The target is holo-[acyl-carrier-protein] synthase from Phoenicibacter congonensis, possibly just one domain of it: MQEVVDQALSIHTNSEKLGLGVDVVGIEHFKTICKRTPSFTKKMFSAAEITYANKKAEPEIHLAARFAAKEAVLKALGVGFAKGVGYRDVEVKVDKSGMPRALLYNEAQKIAEKLGVTDIPISISHTKTEAVCVAIAITKASIEAKEKTKVAANEVTEQFKALRKGL

The starting design is a 70-residue minibinder: MPREFRMSKKVRKRFDEAADKIEEALLIAAKRLEQYNPKNKKEYYAALLIGFLVELPKLKKRLIKEEEKQ

The two are predicted to dock like this:
Amino acid sequence: MQEVVDQALSIHTNSEKLGLGVDVVGIEHFKTICKRTPSFTKKMFSAAEITYANKKAEPEIHLAARFAAKEAVLKALGVGFAKGVGYRDVEVKVDKSGMPRALLYNEAQKIAEKLGVTDIPISISHTKTEAVCVAIAITKASIEAKEKTKVAANEVTEQFKALRKGL
Amino acid sequence: MPREFRMSKKVRKRFDEAADKIEEALLIAAKRLEQYNPKNKKEYYAALLIGFLVELPKLKKRLIKEEEKQ
């Protein structure tokens, strides 16, 4: 257990250099924050995000998912809450195919441009109680080597399953 | 397994359901990496795996704490 934690902490520090962000948000905890701080929703989300969520049967799930996405994207960019960077610097929009997309503004946009980021694909999933997002900041430099690699997406999943058994 | 880290049956179910969704998100992200085919793909896969493994202990602690408040 301790060896796995130590190894994960070491790699986690390096994951910010690789442009990866992951976040998990408790939906009931998120609802509590929204109730306690009436201005929270307007402060953290664009009008478009709020309108989208309010069209859904359970708007708070969709807002919690957007909150997780904003966290994941900022982590992928290697950004703490430095001067002028906030949650509204990241907007989640759903395209015509139904795929969520991250849009950047202001200081987050400038940081992404400096890093050479050309795309930030995100993946959003949730249960009734937890919202999850993964974000990947893709740079021009990282995609120039058009190397075919045996991709074993299921190998990654199998490694995840094996490692989670210790939890 | 140490007793001080055991999850109740209710917490275990909630944890496992969230972990299933994390695996789903991981698989989708891995498939997106195939489409980009970056030169450091193996490092990206390793980072994805470790990033989620860092999040699982955090989730476990939070769910246990939330149950204790109820």
């Amino acid at each position: 257990m301790q060896e796995v934690v130590d190894q994960a902490l070491s790699i986690h520090t390096n994951s910010e250099k690789l442009g990866l962000g992951v976040d998990v948000v408790g939906i009931e905890h998120f609802k509590t924050i929204c109730k306690r701080t009436p201005s929270f929703t307007k402060k953290m989300f664009s009008a478009a995000e709020i309108t989208y969520a309010n069209k859904k049967a359970e708007p708070e799930i969709h807002l919690a998912a957007r909150f997780a996405a904003k966290e994941a994207v900022l982590k992928a960019l290697g950004v703490g809450f430095a001067k002028g960077v906030g949650y509204r610097d990241v907007e989640v929009k759903v395209d015509k195919s139904g795929m969520p997309r991250a849009l950047l503004y202001n200081e987050a946009q400038k940081i992404a441009e400096k890093l050479g980021v050309t795309d930030i694909p995100i993946s959003i999933s949730h249960t009734k109680t937890e919202a999850v997002c993964v974000a990947i900041a893709i740079t021009k430099a990282s995609i120039e080597a058009k190397e075919k690699t045996k991709v074993a997406a299921n190998e990654v999943t199998e490694q995840f399953k094996a490692l989670r058994k210790g939890l | 397994m140490p007793r001080e880290f055991r999850m109740s049956k209710k917490v275990r179910k909630r944890f496992d359901e969230a972990a299933d969704k994390i695996e789903e998100a991981l698989l989708i992200a891995a498939k997106r990496l195939e489409q980009y085919n970056p030169k450091n793909k193996k490092e990206y896969y390793a980072a994805l795996l470790i990033g989620f493994l860092v999040e699982l202990p955090k989730l476990k602690k939070r769910l246990i704490k939330e149950e204790e408040k109820q």

The binder's two helices lie across a target sheet carrying Leu20, Val22, Val24, Val132, Val134 and Ile136, with Ser123 and Ser125 alongside. They also meet the target's C-terminal helix around Phe160, Arg164 and Leu167, while the loop joining them reaches target Asp119 and Ser142. All structures and binding effects here come from prediction, so they are plausible estimates rather than measurements.

Each mutant is built on, and compared with, the best design so far. Substitutions always refer to the binder.

## Mutant 1

Ala29Asn/Glu55Leu is predicted to bind worse. In the first helix, Asn29 trades packing on target Val134 for hydrogen bonds to its backbone and to target Ser123. In the second, Leu55 packs on target Val22 and Val24 and removes a like-charge pairing with target Asp23, but gives up the salt bridge to target Lys75. That loss, or a polar group on the greasy sheet, may outweigh the gains.

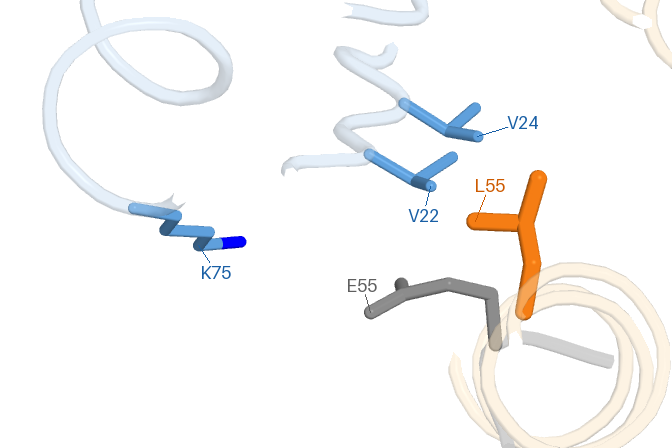
Glu55Leu near target Val22, Val24 and Lys75, with the old side chain gray, the new one orange and target residues blue. In every panel, a dashed line is a polar contact in that particular model; the discussion ignores those that don't recur across predictions.

## Mutant 2

The calculation strongly disfavors Ala19Gly/Ala47Lys. The alanines rest on target Arg164 and Leu20, respectively, but the mutant finds no reliable placement. Glycine may loosen the first helix, though its effect cannot be separated from the lysine's.

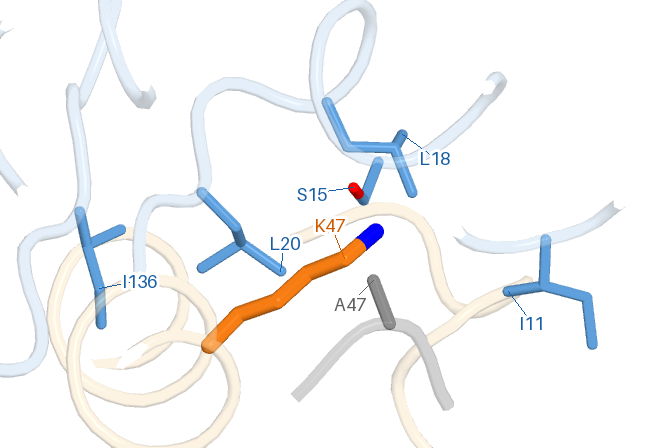
Ala47Lys laid onto the earlier pose, near target Ser15, Leu18 and Leu20.

## Mutant 3

Ala25His/Ala47Lys/Lys60Tyr is predicted to bind far worse. Ala25 only grazes the target sheet, Lys60 grazes target Leu167, and Ala47 contacts target Leu20. The mutant's position is too uncertain to show which substitution is responsible.

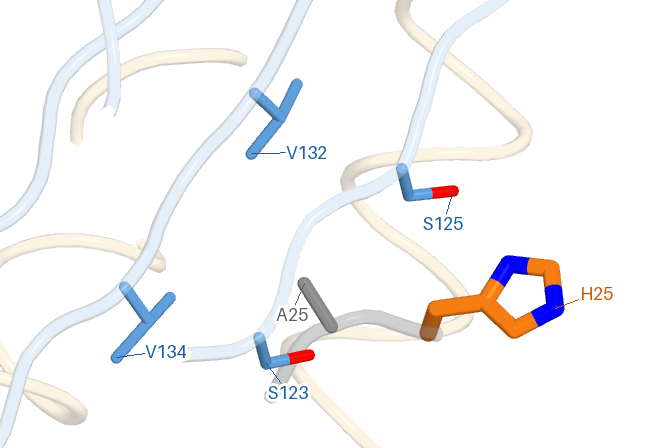
Ala25His laid onto the earlier pose, near target Ser123, Ser125, Val132 and Val134.

## Mutant 4

Glu34Asn/Lys41Pro/Gly51Ser is predicted to boost binding and becomes the best design so far. All three original residues have only marginal contact. Asn34 now packs on target Thr149 and hydrogen bonds to the backbone of target Val151, while Ser51 bonds to target Ser15 and packs on target Val22. Pro41 makes no lasting contact but may steady the start of the second helix. Any of these could contribute.

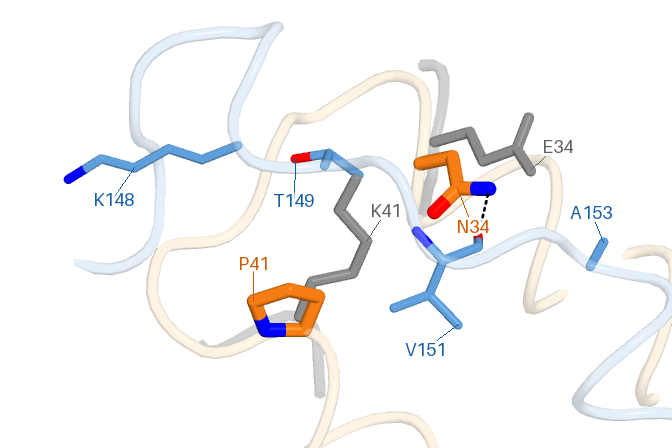
Glu34Asn and Lys41Pro near target Thr149, Val151 and Ala153.

## Mutant 5

Ile50Tyr/Leu56Tyr is predicted to diminish binding. Position 50 moves from target Ile11 to Leu20, and Tyr56 keeps target Arg164 and Leu167 but loses Phe160. The binder shifts, and its Ile22 also leaves target Phe160, suggesting that the larger rings fit poorly.

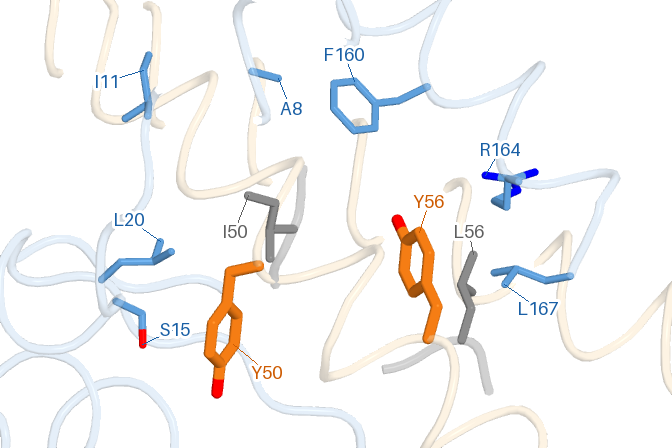
Ile50Tyr and Leu56Tyr near target Ile11, Leu20, Phe160, Arg164 and Leu167.

## Mutant 6

Asp16Gln/Lys39Tyr is heavily disfavored by the calculation and has no dependable binding position. Neutral glutamine cannot keep Asp16's salt bridge to target Arg164. Tyrosine may also disturb the binder's loop, where Lys39 hydrogen bonds to the backbone of target Ala141 and Ser142.

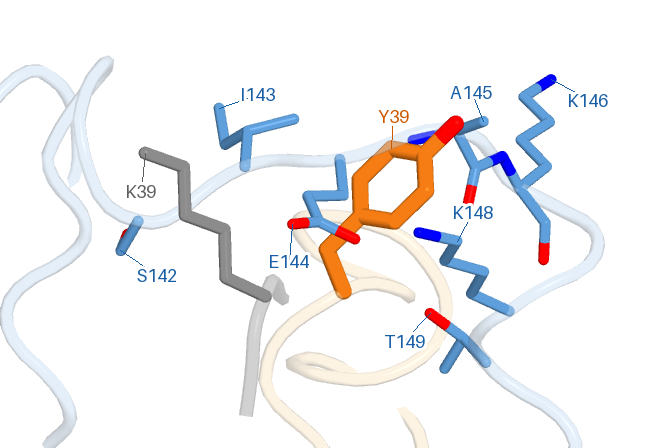
Lys39Tyr laid onto the earlier pose, near target Ser142, Ile143 and Glu144.

## Mutant 7

For Leu33Asp/Tyr36Phe/Tyr44Gln, predicted binding is much worse, and the binder cannot be placed with confidence. Aspartate puts a charge where Leu33 covers target Ile136, and phenylalanine lacks Tyr36's hydroxyl for bonding to target Asp119. Glutamine removes the ring lying on target Leu18 and Leu20. Each is a plausible cost.

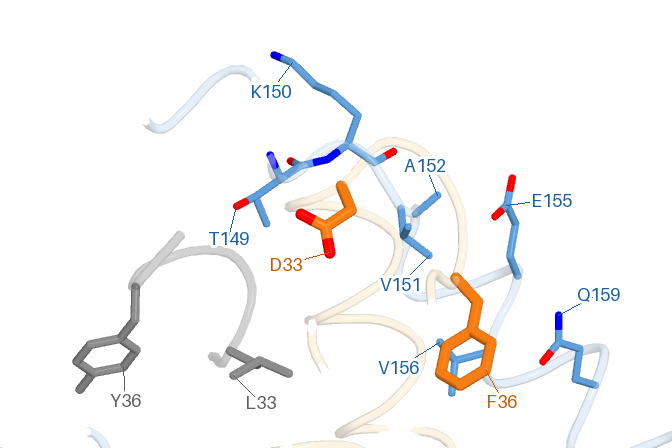
Tyr36Phe and Leu33Asp laid onto the earlier pose, with target Thr149, Val151 and Val156.

## Mutant 8

Tyr36Lys/Leu56Glu/Lys58Arg is predicted to diminish binding sharply, leaving no trustworthy arrangement. Charges replace the Tyr36 ring on target Pro121 and Ile138 and the Leu56 side chain on target Phe160 and Leu167. These changes seem likelier causes than the swap at Lys58, which has no stable target contact.

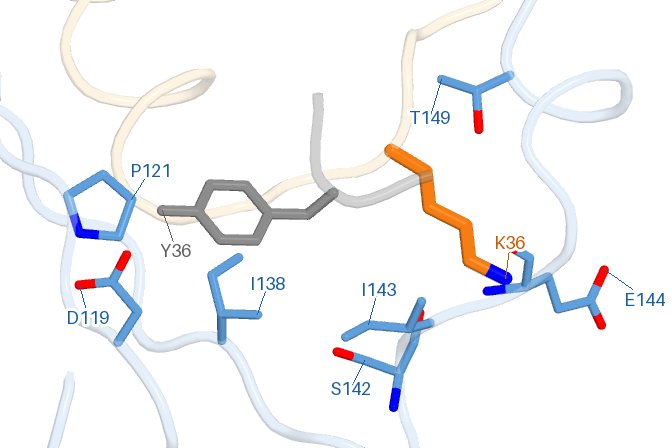
Tyr36Lys laid onto the earlier pose, near target Asp119, Pro121 and Ile138.

## Mutant 9

Arg14Asn/Ala19Lys/Asn37Lys is predicted to bind much worse, with its placement unresolved. Asparagine cannot replace Arg14's salt bridge to target Glu130, and Lys19 would bring positive charge beside target Arg164. Lys37 may disrupt Asn37's hydrogen bonds to the backbone of the target loop around Ala145 and Thr149.

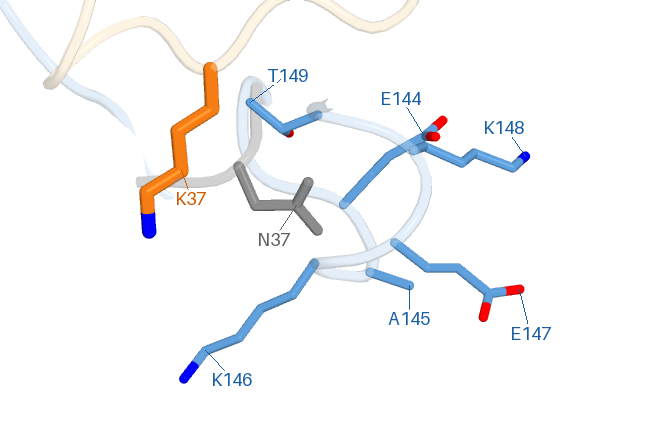
Asn37Lys laid onto the earlier pose, near target Glu144, Ala145 and Thr149.

## Mutant 10

Ile22Met/Ala47Lys is favored by the calculation, and both substitutions are carried forward. Met22 keeps isoleucine's partners, target Val24, Val132 and Phe160, perhaps fitting them more flexibly. Where Ala47 touches target Ser15, lysine reaches further, packing on target Leu20 and hydrogen bonding to the backbone of target Leu18. Its failures in mutants 2 and 3 may therefore reflect the accompanying substitutions or the earlier background.

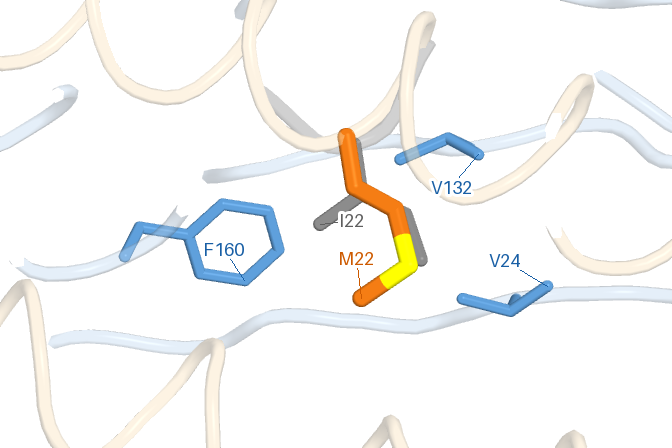
Ile22Met near target Val24, Val132 and Phe160.

## Mutant 11

The calculation disfavors Met22Phe/Lys47Thr. Phe22 meets the same target residues as methionine. Thr47 packs on target Ile11, Ser15, Leu18 and Leu20 but lacks the backbone hydrogen bond. That missing bond or the rigid ring at position 22 could explain the decline.

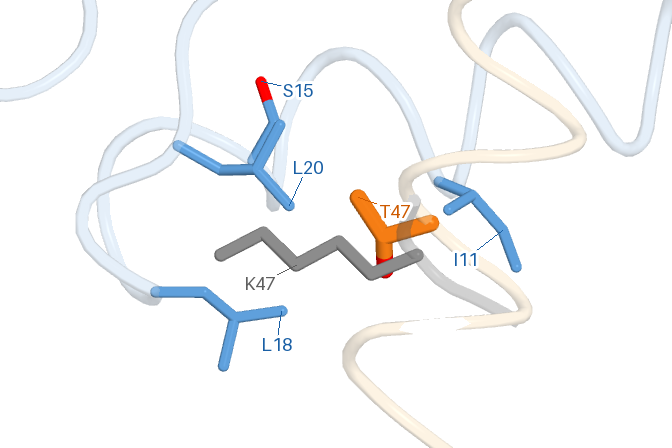
Lys47Thr near target Ile11, Ser15, Leu18 and Leu20.

## Mutant 12

Lys39Pro/Leu56Phe brings a large drop in predicted binding. Proline has no backbone NH to donate, and Pro39 only packs on target Ser142, losing the hydrogen bonds to target Ala141 and Ser142. Phe56 retains target Phe160 and Leu167 but not Arg164. The weakened loop attachment looks the likelier cause, though it is not tested alone.

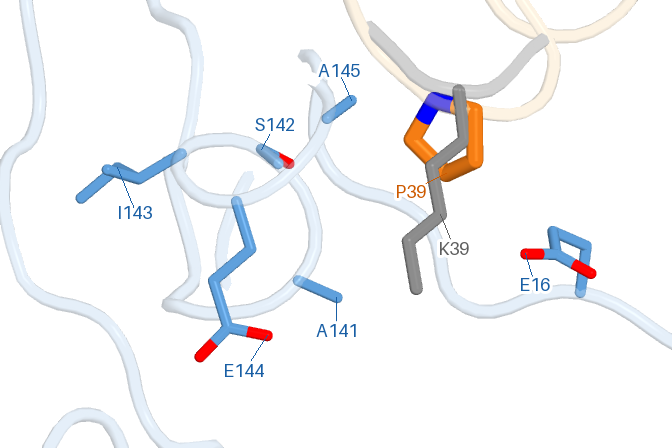
Lys39Pro near target Ala141, Ser142, Ile143 and Glu144.

## Mutant 13

Phe15Asn/Tyr44Phe/Leu63Met is strongly disfavored by the calculation and yields no convincing complex. Asparagine removes a hydrophobic partner for target Leu167, a plausible cost. Phe44 drops a hydroxyl near target Leu18 and Ser142, while Leu63 only brushes target Glu130 to begin with.

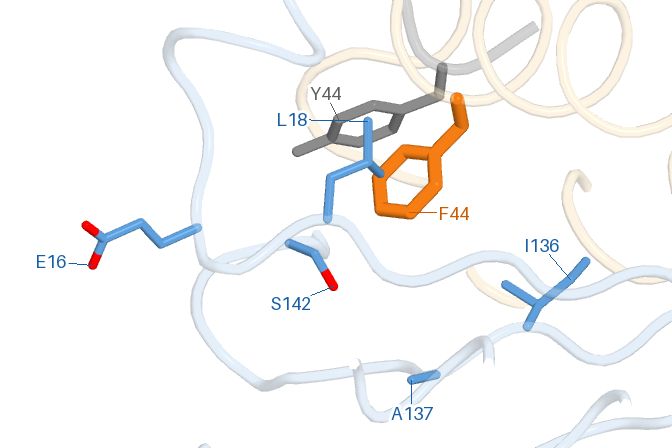
Tyr44Phe near target Leu18, Ile136 and Ser142.

## Mutant 14

With Phe52Tyr/Pro57Leu, the binder is predicted to bind far worse and has no well-defined position. Phe52 sits among target Val22, Val134 and Phe160, where an added hydroxyl would probably lack a partner. Pro57 hardly reaches target Leu167, but replacing it may reshape the second helix.

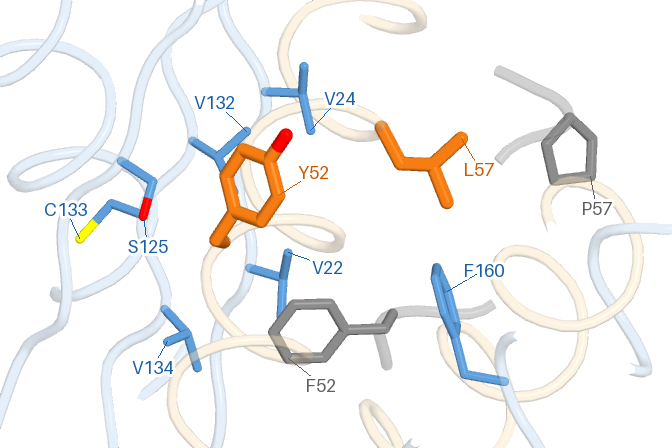
Phe52Tyr and Pro57Leu laid onto the earlier pose, near target Val22, Val134 and Phe160.

## Mutant 15

Phe15His/Tyr36Arg is predicted to greatly diminish binding. His15 loses the packing on target Leu167. Arg36 stays on target Pro121 and Ile138 and turns the hydrogen bond with target Asp119 into a salt bridge. That apparently cannot offset losing the two original rings.

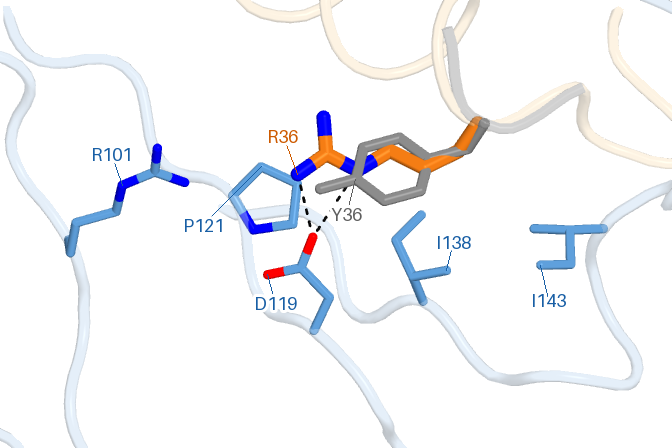
Tyr36Arg near target Asp119, Pro121 and Ile138.

## Mutant 16

Ala25His/Pro38Leu is predicted to bind better and becomes the best design so far. Histidine fills space that alanine leaves open, hydrogen bonding to target Ser123 and Ser125 and packing on target Ile124 and Val132. A polar ring seems well suited to this mixed surface, despite its presence in mutant 3. In the binder's loop, Leu38 firms up a glancing contact with target Ser142 and may share the credit.

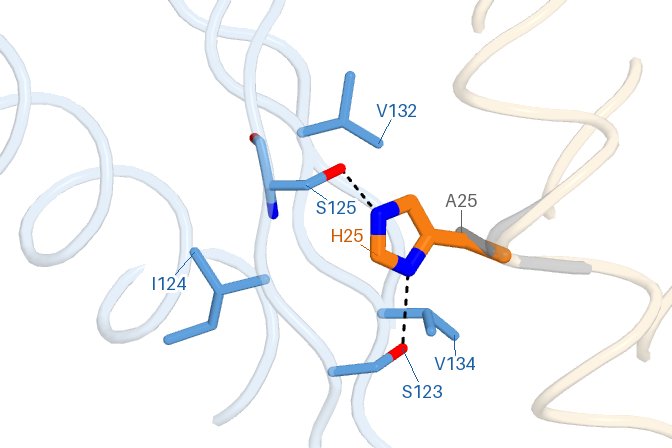
Ala25His near target Ser123, Ile124, Ser125 and Val132.

## Mutant 17

Leu53Phe/Val54Ile/Leu56Tyr is disfavored by the calculation. Unlike the leucines, neither new ring packs on target Phe160, and position 54 stays out of steady contact. Binder Arg12 and Phe15 also lose target Leu167, suggesting that extra bulk displaces the target's C-terminal helix.

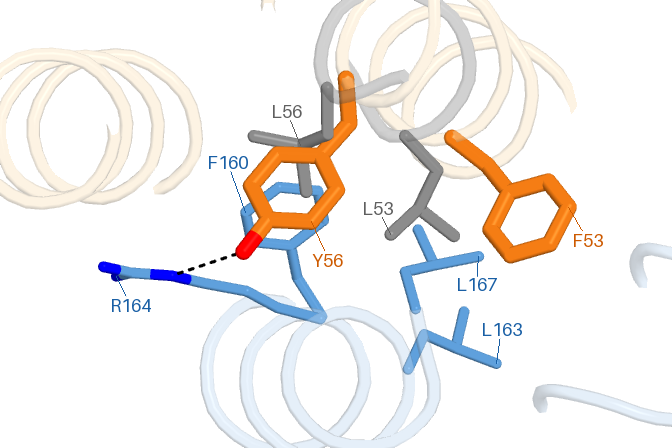
Leu56Tyr and Leu53Phe near target Phe160, Leu163, Arg164 and Leu167.

## Mutant 18

Lys21Glu/Pro57Tyr/Leu59Arg is predicted to bind far worse. Glu21 hydrogen bonds to target Thr127 and Thr129 but leaves Val132, and Tyr57 reaches target Val5. Arg59 gains a salt bridge to target Glu130 while binder Arg14 loses its own, and binder Arg12 lets go of target Leu167. The new contacts seem to come at the expense of existing ones.

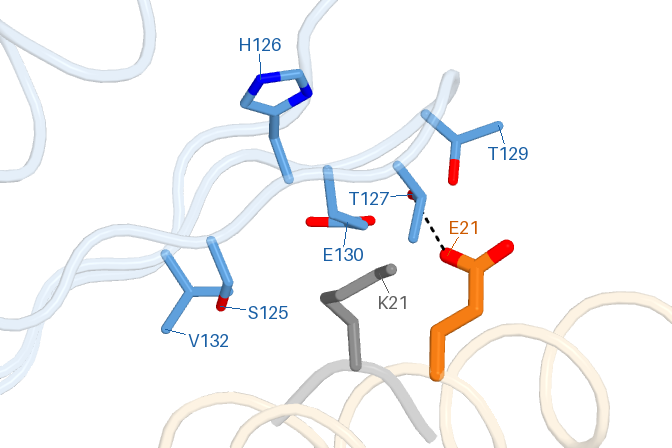
Lys21Glu near target Thr127, Thr129, Glu130 and Val132.

## The resulting design

Mutant 16 is the best overall, with a confidently modelled interface and far better predicted binding than the start. It carries Ile22Met/Ala25His/Glu34Asn/Pro38Leu/Lys41Pro/Ala47Lys/Gly51Ser: MPREFRMSKKVRKRFDEAADKMEEHLLIAAKRLNQYNLKNPKEYYAKLLISFLVELPKLKKRLIKEEEKQ

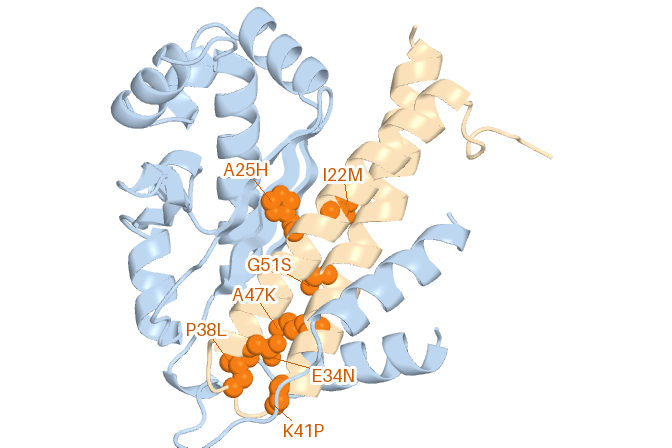
The final complex, with the target pale blue, the binder pale orange and side chains that differ from the start as orange spheres.

## What the target wants

The predictions favor a hydrophobic core, with binder Met22, Leu26, Leu49, Phe52, Leu53 and Leu56 around target Phe160. Binder Leu33 covers target Ile136, and Phe15 covers target Leu167. Around that core they favor hydrogen bonds: binder His25 to target Ser123 and Ser125, Tyr36 to target Asp119, and Asn34, Asn37, Lys39 and Lys47 to the target backbone. The best design also keeps acidic residues facing target Arg164 and Lys75, and arginines facing target Glu130.

The calculation disfavors mutants with aromatic rings at binder positions 22, 53 or 56, polar groups at 15, 33 or 52, or replacements for Tyr36 or Lys39. Every mutant combines substitutions, so these preferences are inferences. Overall, the predictions favor building up marginal contacts while preserving the core and the loop's hydrogen bonds.